A loop arginine flanked by two methionines is the residue to notice on this target, an anti-sigma factor antagonist from Burkholderiaceae. It puts positive charge beside greasy side chains, a second arginine follows three positions later, and a helix with a third arginine and several hydrophobic residues completes the site. Structures and binding effects here are all computed predictions; none of them has been measured, so whether any design really binds is unknown.

Target sequence: MQLTAIRETSGVLLIRLDEAHLDASNVKAFKEAINPLLEDYQRVVFDMSALSFVDSSGLGALIACLRRTHKSQGDFKLCGMLRPVQALFELMRMHRVFSIHATAEDAVRAFA

The binder is a 76-residue helical miniprotein that touches the target mainly through its helices 1 and 3.

Starting binder: MKKKKFTLDEFADAIYEAFDMYIHGELNYKELYKKLKEILDEFENSSSDEKEELKESVEILREFVRDLLKELKKNQ

Predicted starting complex, target first:
């Protein structure tokens, strides 16, 4: 599971998933990689620009991340969403649940 | 008494509200599961008279929410 994590100067953690999909086949590995990061960081931007496919398992994992950061009075903002994934989020009204931004820069700025 | 009719948007909004409550800690998993099941049962009953296209959208949404709840249960 390839996660890249960079701490922005604002204190926001930028995480990018360097996988083409997030689904039942890799969601356990995703949770194992991301959960330690969420222990220390409550203001997170998740870059989805490599993801072309997310299923119900993947979405469930993202919802769990959001709930975890909200419990710590933070947020799990999304960015870089490609059209196929965006269509799923729109169907499920997840665009109202998550803070979704076109770019990582926009998402980091939205924490202000 | 007339049957209540709900649009897909109204049911999607109700599902959004349930997840919003769960994310903010107002519902635990068991409460979320019960609430979503009730919403989906009501939606299915309301859409029984609807056009075929709406029925397909309802079924896709229902199956996806059911699978999503299954994934969230693993986080308990």
């Amino acid at each position: 599971m390839q996660l890249t994590a960079i701490r922005e100067t604002s204190g926001v953690l930028l995480i990018r998933l360097d996988e083409a999909h997030l689904d039942a086949s890799n969601v356990k590995a995703f949770k194992e990689a991301i959960n330690p990061l969420l222990e220390d960081y409550q203001r997170v931007v998740f870059d989805m620009s490599a993801l072309s496919f997310v299923d119900s398992s993947g979405l469930g994992a993202l919802i769990a991340c959001l709930r975890r950061t909200h419990k710590s009075q933070g947020d799990f903002k999304l960015c870089g969403m490609l059209r196929p994934v965006q269509a799923l989020f729109e169907l499920m009204r997840m665009h109202r649940v998550f803070s979704i931004h076109a770019t990582a820069e926009d998402a980091v700025r939205a924490f202000a | 008494m007339k049957k209540k009719k709900f649009t897909l948007d109204e049911f999607a909004d109700a599902i959004y509200e349930a997840f919003d409550m769960y994310i903010h800690g107002e519902l635990n998993y068991k409460e979320l599961y019960k609430k979503l099941k009730e919403i989906l049962d009501e939606f299915e009953n309301s859409s029984s008279d609807e056009k075929e296209e709406l029925k397909e959208s309802v079924e896709i949404l229902r199956e996806f929410v059911r699978d999503l709840l299954k994934e969230l249960k693993k986080n308990q």

In the starting model, binder residues Asp9 and Asp13 form salt bridges with the target's Arg93 and Arg96, Tyr22 lies against Ile63 and Arg67, and Phe64 and Leu68 cover the helix around Leu59. Each trial edits the parent sequence, meaning the best design so far, which at first is this one.

Trial 1 combines Asp13→Gln on helix 1 with Phe64→Gln on helix 3. The result is a predicted loss of affinity, and the parent sequence stays. Asp13 pairs with the target's Arg96, while Phe64 rests on Asp55, Ser56, Leu59, Leu88 and Met92. The edited complex has no pose reliable enough to show new contacts. Glutamine has neither aspartate's charge nor phenylalanine's greasy ring, which probably hurts, though the two effects can't be separated.

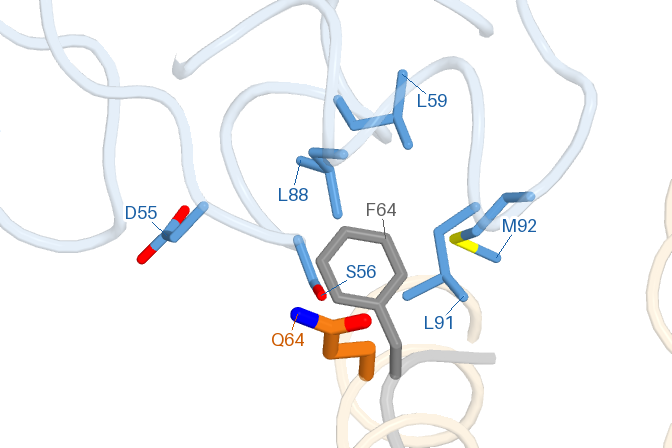
Phe64→Gln, with the old side chain in gray, the new one in orange and target residues including Leu59, Leu88 and Met92 in blue. In every panel, a dashed line is a polar contact in that particular model; only those that persist from model to model count as bonds in the text.

In trial 2 the edits are Tyr22→Trp and Ile23→Tyr, neighbors on helix 1. Predicted affinity is essentially unchanged, so the parent sequence is kept. Tyr22 touches the target's Ile63 and Arg67, and its backbone hydrogen-bonds to Arg67; Trp22 keeps only the packing on Arg67. Ile23 sits on Leu66 and His70, whereas Tyr23 meets Arg67 and His70 and adds a hydrogen bond to His70. Binder residue His24 loses its own contact with His70. The likely reading is that these gains and losses roughly cancel.

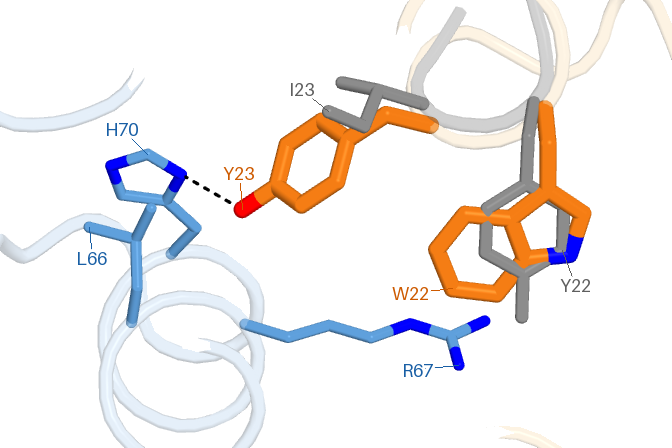
Tyr22→Trp and Ile23→Tyr beside the target's Leu66, Arg67 and His70, with the old binder laid onto the new pose.

Trial 3 pairs Asp9→Ile, near the start of helix 1, with Leu68→Asp on helix 3. This variant is expected to be a much weaker binder, and the parent sequence carries on. Asp9 has a salt bridge to the target's Arg93, and Leu68 packs against Leu59, Gly60 and Ile63. No trustworthy pose replaces them. One edit removes a charge that suits an arginine and the other puts a charge among mostly nonpolar neighbors, so either could plausibly contribute.

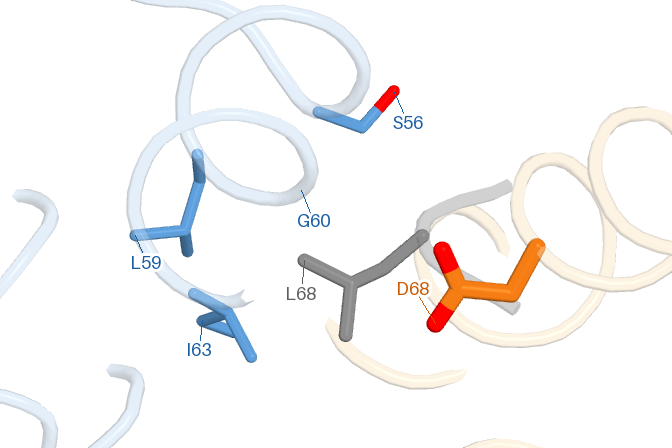
Leu68→Asp near the target's Ser56, Leu59, Gly60 and Ile63, with the variant laid onto the earlier design's pose.

Next, trial 4 changes two adjacent helix 3 residues, Glu71→Gln and Leu72→Lys. Predicted affinity falls, and the edits are dropped. In the parent sequence, Glu71 forms a salt bridge with the target's Lys31, hydrogen-bonds to Ser57 and touches Ser57 and Gly60, while Leu72 leans on Ile63. The new contacts can't be read with confidence. Glutamine is uncharged and so can't keep the salt bridge, and lysine is a poor match for Ile63; the pair leaves their shares unknown.

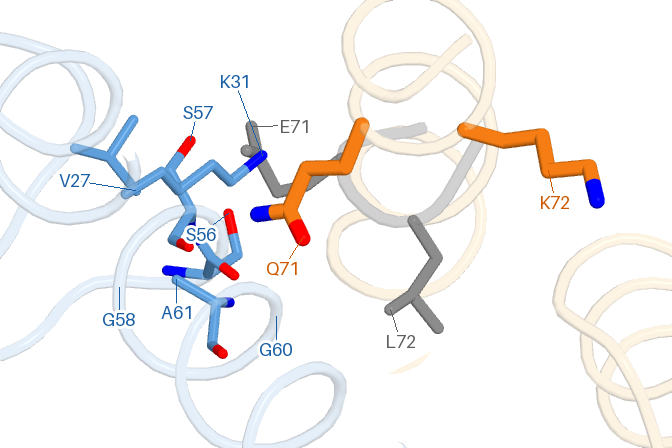
Glu71→Gln and Leu72→Lys near target residues including Lys31, Ser57 and Gly60, with the variant laid onto the earlier design's pose.

For trial 5, the edits are Phe19→Asn and Tyr22→Phe, both on helix 1. The prediction is a tie, and the parent sequence remains in place. Phe19 packs on the target's Ile63 and Met94; Asn19 keeps only Met94, though the binder's Ile23 now reaches Ile63. Phe22 retains everything Tyr22 has: the packing on Ile63 and Arg67 and the backbone hydrogen bond to Arg67. That suggests the ring matters more here than the tyrosine hydroxyl.

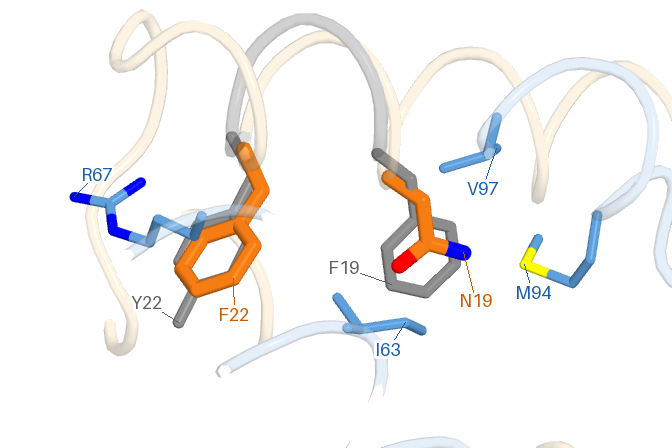
Phe19→Asn and Tyr22→Phe, with the target's Ile63, Arg67, Met94 and Val97.

Trial 6 makes two conservative edits on helix 1, Ile15→Leu and Ile23→Val. Here comes a large predicted gain, and both edits carry forward in a new parent sequence. Ile15 has no steady target contact, while Leu15 just grazes the target's Met92. Val23 keeps the packing on Leu66 and His70 that Ile23 had, and the binder's Phe19 picks up Met92. These are small changes for so large an effect, so the contacts don't fully explain it, and neither edit can claim it alone.

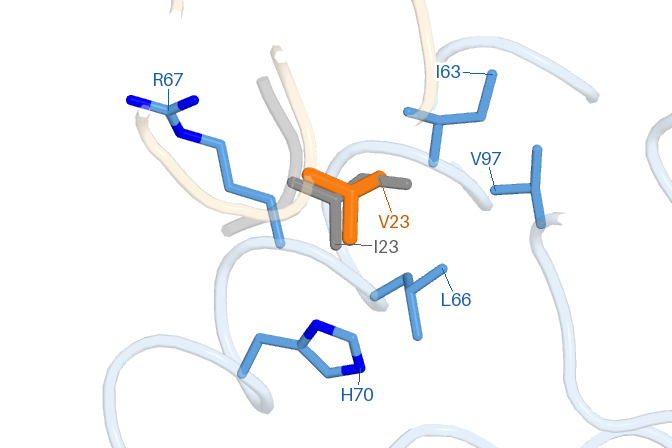
Ile23→Val, with the target's Ile63, Leu66, Arg67, His70 and Val97.

Trial 7 returns to helix 3 with Glu71→Thr and Asn75→Tyr. The outcome is a predicted loss, and the parent sequence stands. Glu71 now hydrogen-bonds to and packs on the target's Ser57, and Thr71 does both as well. Asn75 only brushes Lys31, and Tyr75 has no steady contact. Binder residue Asp67 even gains a backbone hydrogen bond to Ser56. Losing the negative charge at 71, not far from Lys31, may cost something, but the contacts listed don't show it.

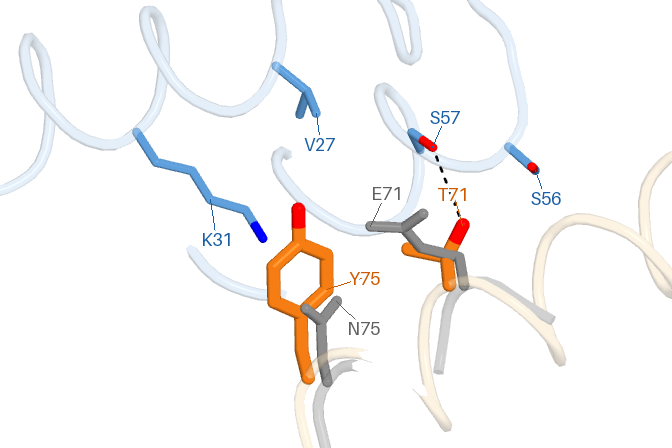
Glu71→Thr and Asn75→Tyr, with the target's Val27, Lys31, Ser56 and Ser57.

Trial 8 consists of Asp13→Leu on helix 1 and Leu27→His in the loop that follows. Predicted affinity falls sharply, leaving the parent sequence as it was. There, Asp13 makes salt bridges with both Arg93 and Arg96 of the target, and the backbone of Leu27 hydrogen-bonds to Arg67. The variant's pose is too uncertain to say what becomes of either. Leucine can't pair with arginine's charge, a likely part of the loss; the share due to His27 is unclear.

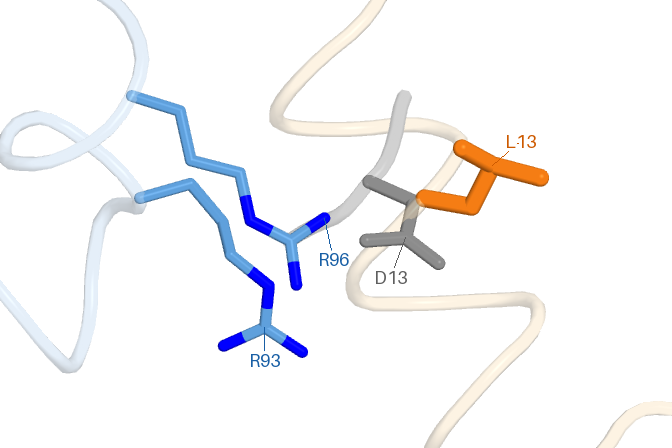
Asp13→Leu near the target's Arg93 and Arg96, with the variant laid onto the earlier design's pose.

In trial 9, Tyr16→Ile on helix 1 is joined by Glu71→Arg on helix 3. The pair is expected to be a far weaker binder and goes no further. Tyr16 lies across the target's Arg93, Arg96 and Val97, and Glu71 contacts Ser57. Neither new residue has a dependable position. Isoleucine lacks the aromatic ring that can stack on arginines, and Arg71 reverses the charge in the neighborhood of Lys31; both are reasonable suspects.

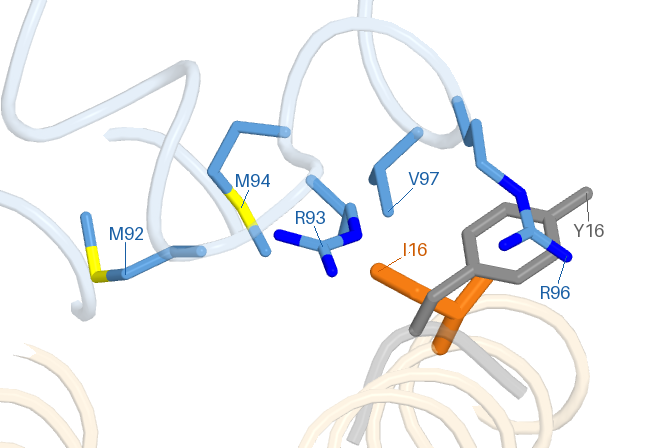
Tyr16→Ile, with target residues including Arg93, Arg96 and Val97.

Trial 10 tests Ala12→Trp and His24→Asn, at opposite ends of the helix 1 contact. A large predicted loss follows, and the parent sequence is retained. Ala12 sits against the target's Arg93 and His24 against His70; the model gives no firm placement for their replacements. Tryptophan is far bulkier than alanine and may not fit where Ala12 does, while asparagine is smaller than histidine and not aromatic. The trial doesn't tell which matters more.

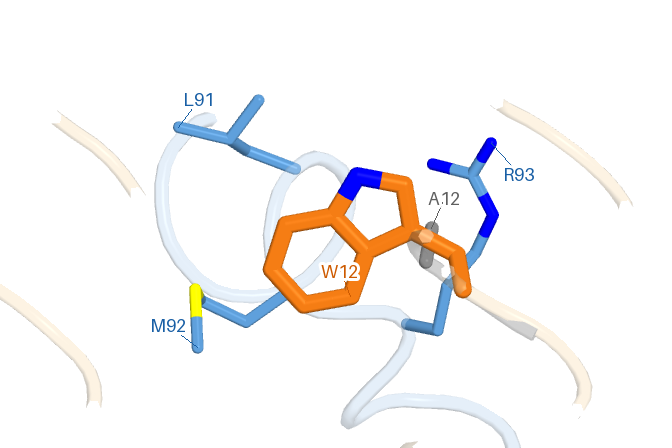
Ala12→Trp, with the target's Leu91, Met92 and Arg93.

With trial 11 the edits are Val65→Thr and Leu68→Asn on helix 3. The variant comes out as a much weaker binder by prediction, so the parent sequence holds. Val65 makes slight contact with the target's Met92, and Leu68 now packs on Ser56. The altered interface isn't modelled confidently. Both edits swap a greasy side chain for a polar one, which probably weakens the packing of helix 3.

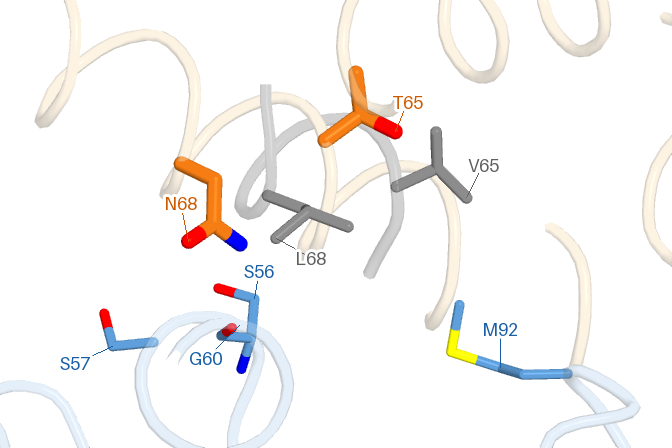
Val65→Thr and Leu68→Asn near the target's Ser56, Ser57, Gly60 and Met92, with the variant laid onto the earlier design's pose.

Trial 12 edits helix 1 twice, Phe19→Leu and Tyr22→Glu. Predicted affinity drops by a large margin, and neither edit is kept. Phe19 packs on the target's Ile63, Met92 and Met94, and Tyr22 on Ile63 and Arg67, with its backbone hydrogen bond to Arg67. No clear pose emerges for the variant. Glutamate places a charge against Ile63 and gives up the ring, so it is the likelier problem, though Leu19 isn't cleared.

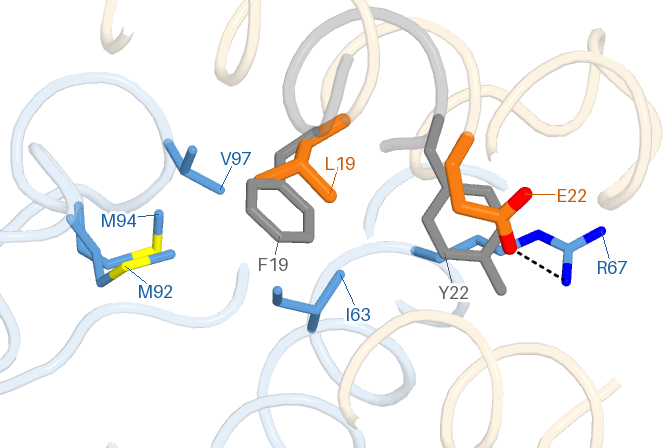
Phe19→Leu and Tyr22→Glu, with the target's Ile63, Arg67, Met92, Met94 and Val97.

Trial 13 brings His24→Leu on helix 1 together with Val65→Phe on helix 3. This is a predicted loss, so the parent sequence continues. Leu24 touches the target's His70 more weakly than His24 does. Phe65 packs properly on Met92, and the binder's Leu68 gains Leu59, Gly60 and Ile63. Against that, Asp13 loses its salt bridge with Arg93, Tyr16 its packing on Arg93, and Phe19 its contact with Met92. Larger Phe65 may shift the binder, trading helix 1 contacts for helix 3 ones.

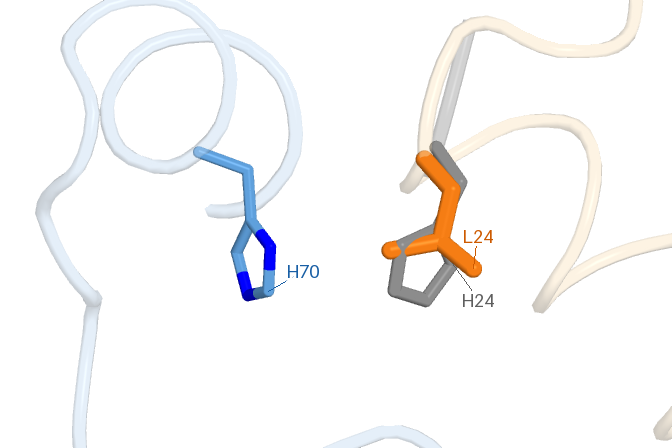
His24→Leu beside the target's His70.

Two helix 3 edits, Ile60→His and Phe64→Tyr, make up trial 14. Predicted affinity falls, and the parent sequence is unchanged. Ile60 packs on the target's Leu91; His60 has no steady contact. Tyr64 keeps all of Phe64's packing and adds a side-chain hydrogen bond to the backbone of Ser56. Elsewhere the binder's Phe19 loses Met92 and Leu61 loses Leu91. Polar histidine is a poor partner for Leu91, so it is the more likely culprit, but the pairing leaves doubt about Tyr64.

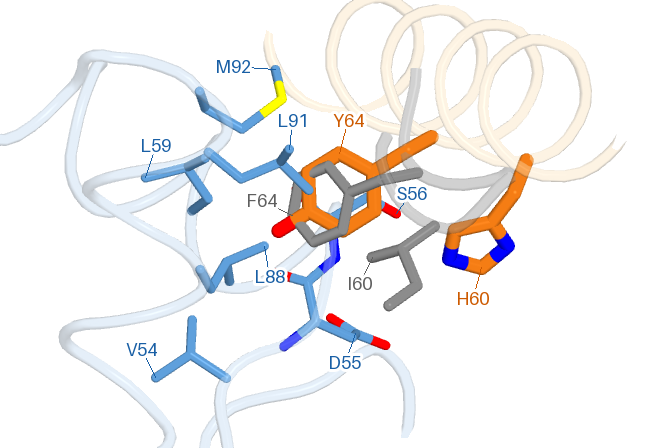
Ile60→His and Phe64→Tyr, with target residues including Ser56, Leu59, Leu88, Leu91 and Met92.

Trial 15 sets Asp9→Ser on helix 1 alongside Ile60→Val on helix 3. No real change in affinity is predicted, and the parent sequence is not replaced. Ser9 exchanges the salt bridge with the target's Arg93 for a hydrogen bond, and Val60 still packs on Leu91. A polar residue at 9 and a greasy one at 60 seem to be enough.

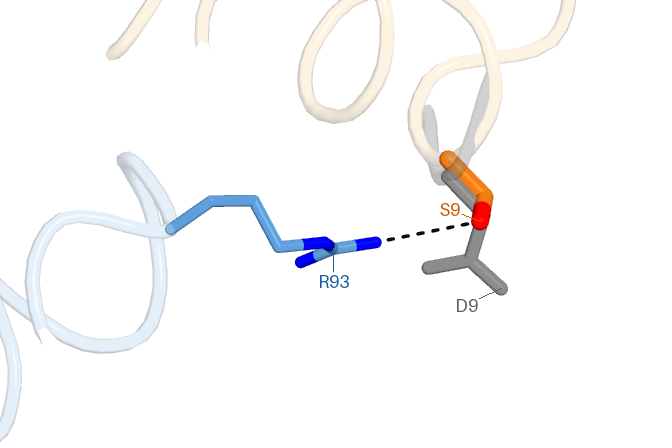
Asp9→Ser beside the target's Arg93.

Trial 16 involves Phe19→Met on helix 1 and Asn28→Gln in the loop. Again the variant is predicted to be level with the parent sequence, which stays. Met19 holds on to the target's Ile63 and Met94 and swaps Met92 for Val97. Gln28 hydrogen-bonds to Arg67, which Asn28 merely brushes. Meanwhile the binder's Val23 loses its packing on His70 and Ile60 its contact with Leu91. Methionine is flexible and greasy, which may be why it stands in for phenylalanine here.

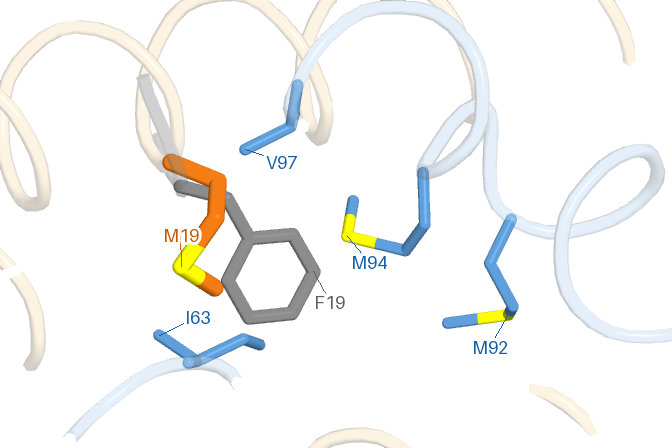
Phe19→Met, with the target's Ile63, Met92, Met94 and Val97.

In trial 17, helix 3 takes Leu68→Met and Glu71→Asp. The variant is expected to be a stronger binder, a plain gain, and both edits enter the parent sequence. Curiously, the contacts of Leu68 with the target's Ser56 and of Glu71 with Ser57 disappear, and neither new residue has a steady one. Binder residue Leu15 now packs on Met92 and Arg93, and Phe19 on Val97, but Asp9, Asp13 and Tyr16 let go of Arg93. This mixed picture doesn't explain the gain. The edits do keep position 68 greasy and position 71 negative.

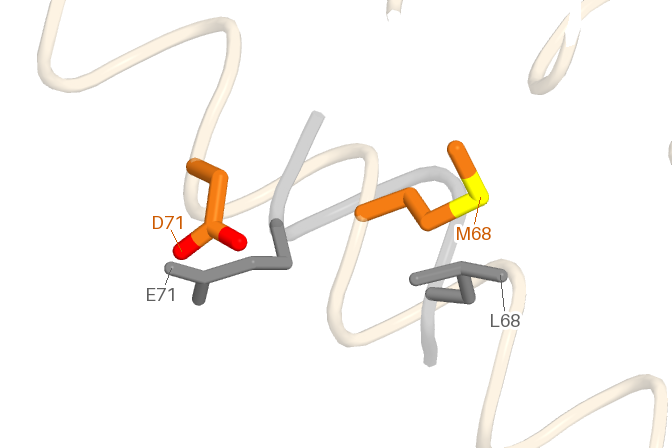
Leu68→Met and Glu71→Asp, with the old binder laid onto the new pose and no target residue close enough to be drawn.

Trial 18 joins Tyr22→Asp on helix 1 to Asp67→Glu on helix 3. Its predicted affinity is far lower, and the parent sequence is left alone. Tyr22 packs on the target's Ile63 and Arg67 and hydrogen-bonds to Arg67 through its backbone; Asp67 hydrogen-bonds to Ser56 and Ser57. The new pose can't be trusted in detail. Aspartate has no ring or greasy surface to offer Ile63, a probable cause, while the longer Glu67 may also fit less well.

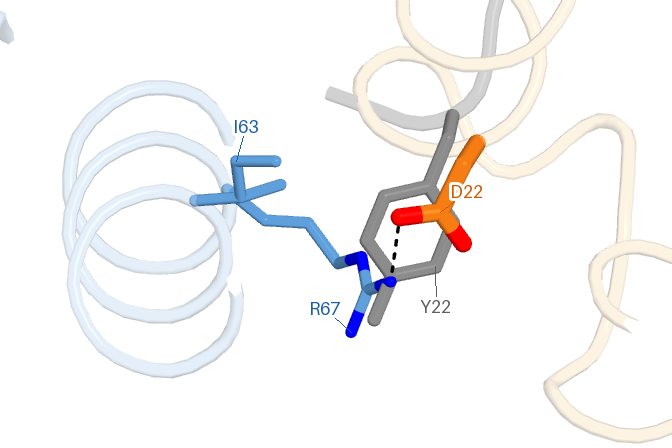
Tyr22→Asp, with the target's Ile63 and Arg67.

The best design overall is therefore the one from trial 17, with Ile15→Leu, Ile23→Val, Leu68→Met and Glu71→Asp. Its predicted affinity is far above that of the starting binder, and its modelled interface is confident.

Final binder: MKKKKFTLDEFADALYEAFDMYVHGELNYKELYKKLKEILDEFENSSSDEKEELKESVEILREFVRDMLKDLKKNQ

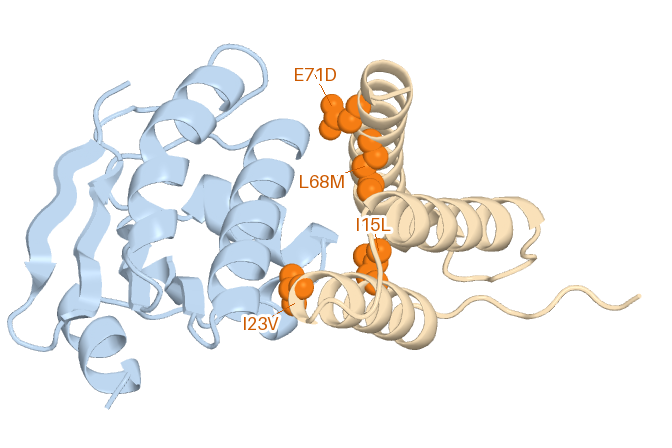
The whole final complex, target in pale blue and binder in pale orange, with the side chains that differ from the start shown as orange spheres.

What the predictions favor is a binder with a greasy, partly aromatic core and negative charge at its edge. On helix 1, position 22 wants an aromatic ring against the target's Ile63 and Arg67: phenylalanine and tryptophan hold level in their trials, while both acids appear in large losses. Position 19 is more forgiving, since methionine and even asparagine cost little in the pairs tried. Asp13 is worth keeping for Arg96, and Tyr16 for the same arginine, though each was only replaced alongside another edit. Position 9 can apparently do without its charge. Small Ala12 and aromatic His24 also look best left as they are, with the same caution.

On helix 3, positions 60 and 64 call for greasy side chains facing Leu59, Leu88, Leu91 and Met92; valine serves at 60, and glutamine at 64 accompanies a loss. Position 68 should stay nonpolar, as aspartate and asparagine both coincide with large losses. Position 71 seems to prefer a negative charge, although the final model shows no contact that explains why. Asp67, which hydrogen-bonds to Ser56 and Ser57, is a sensible residue to preserve. Above all, avoid placing charge against Ile63 or removing the acid that faces Arg96, and treat every lesson from a paired edit as a lead to test singly.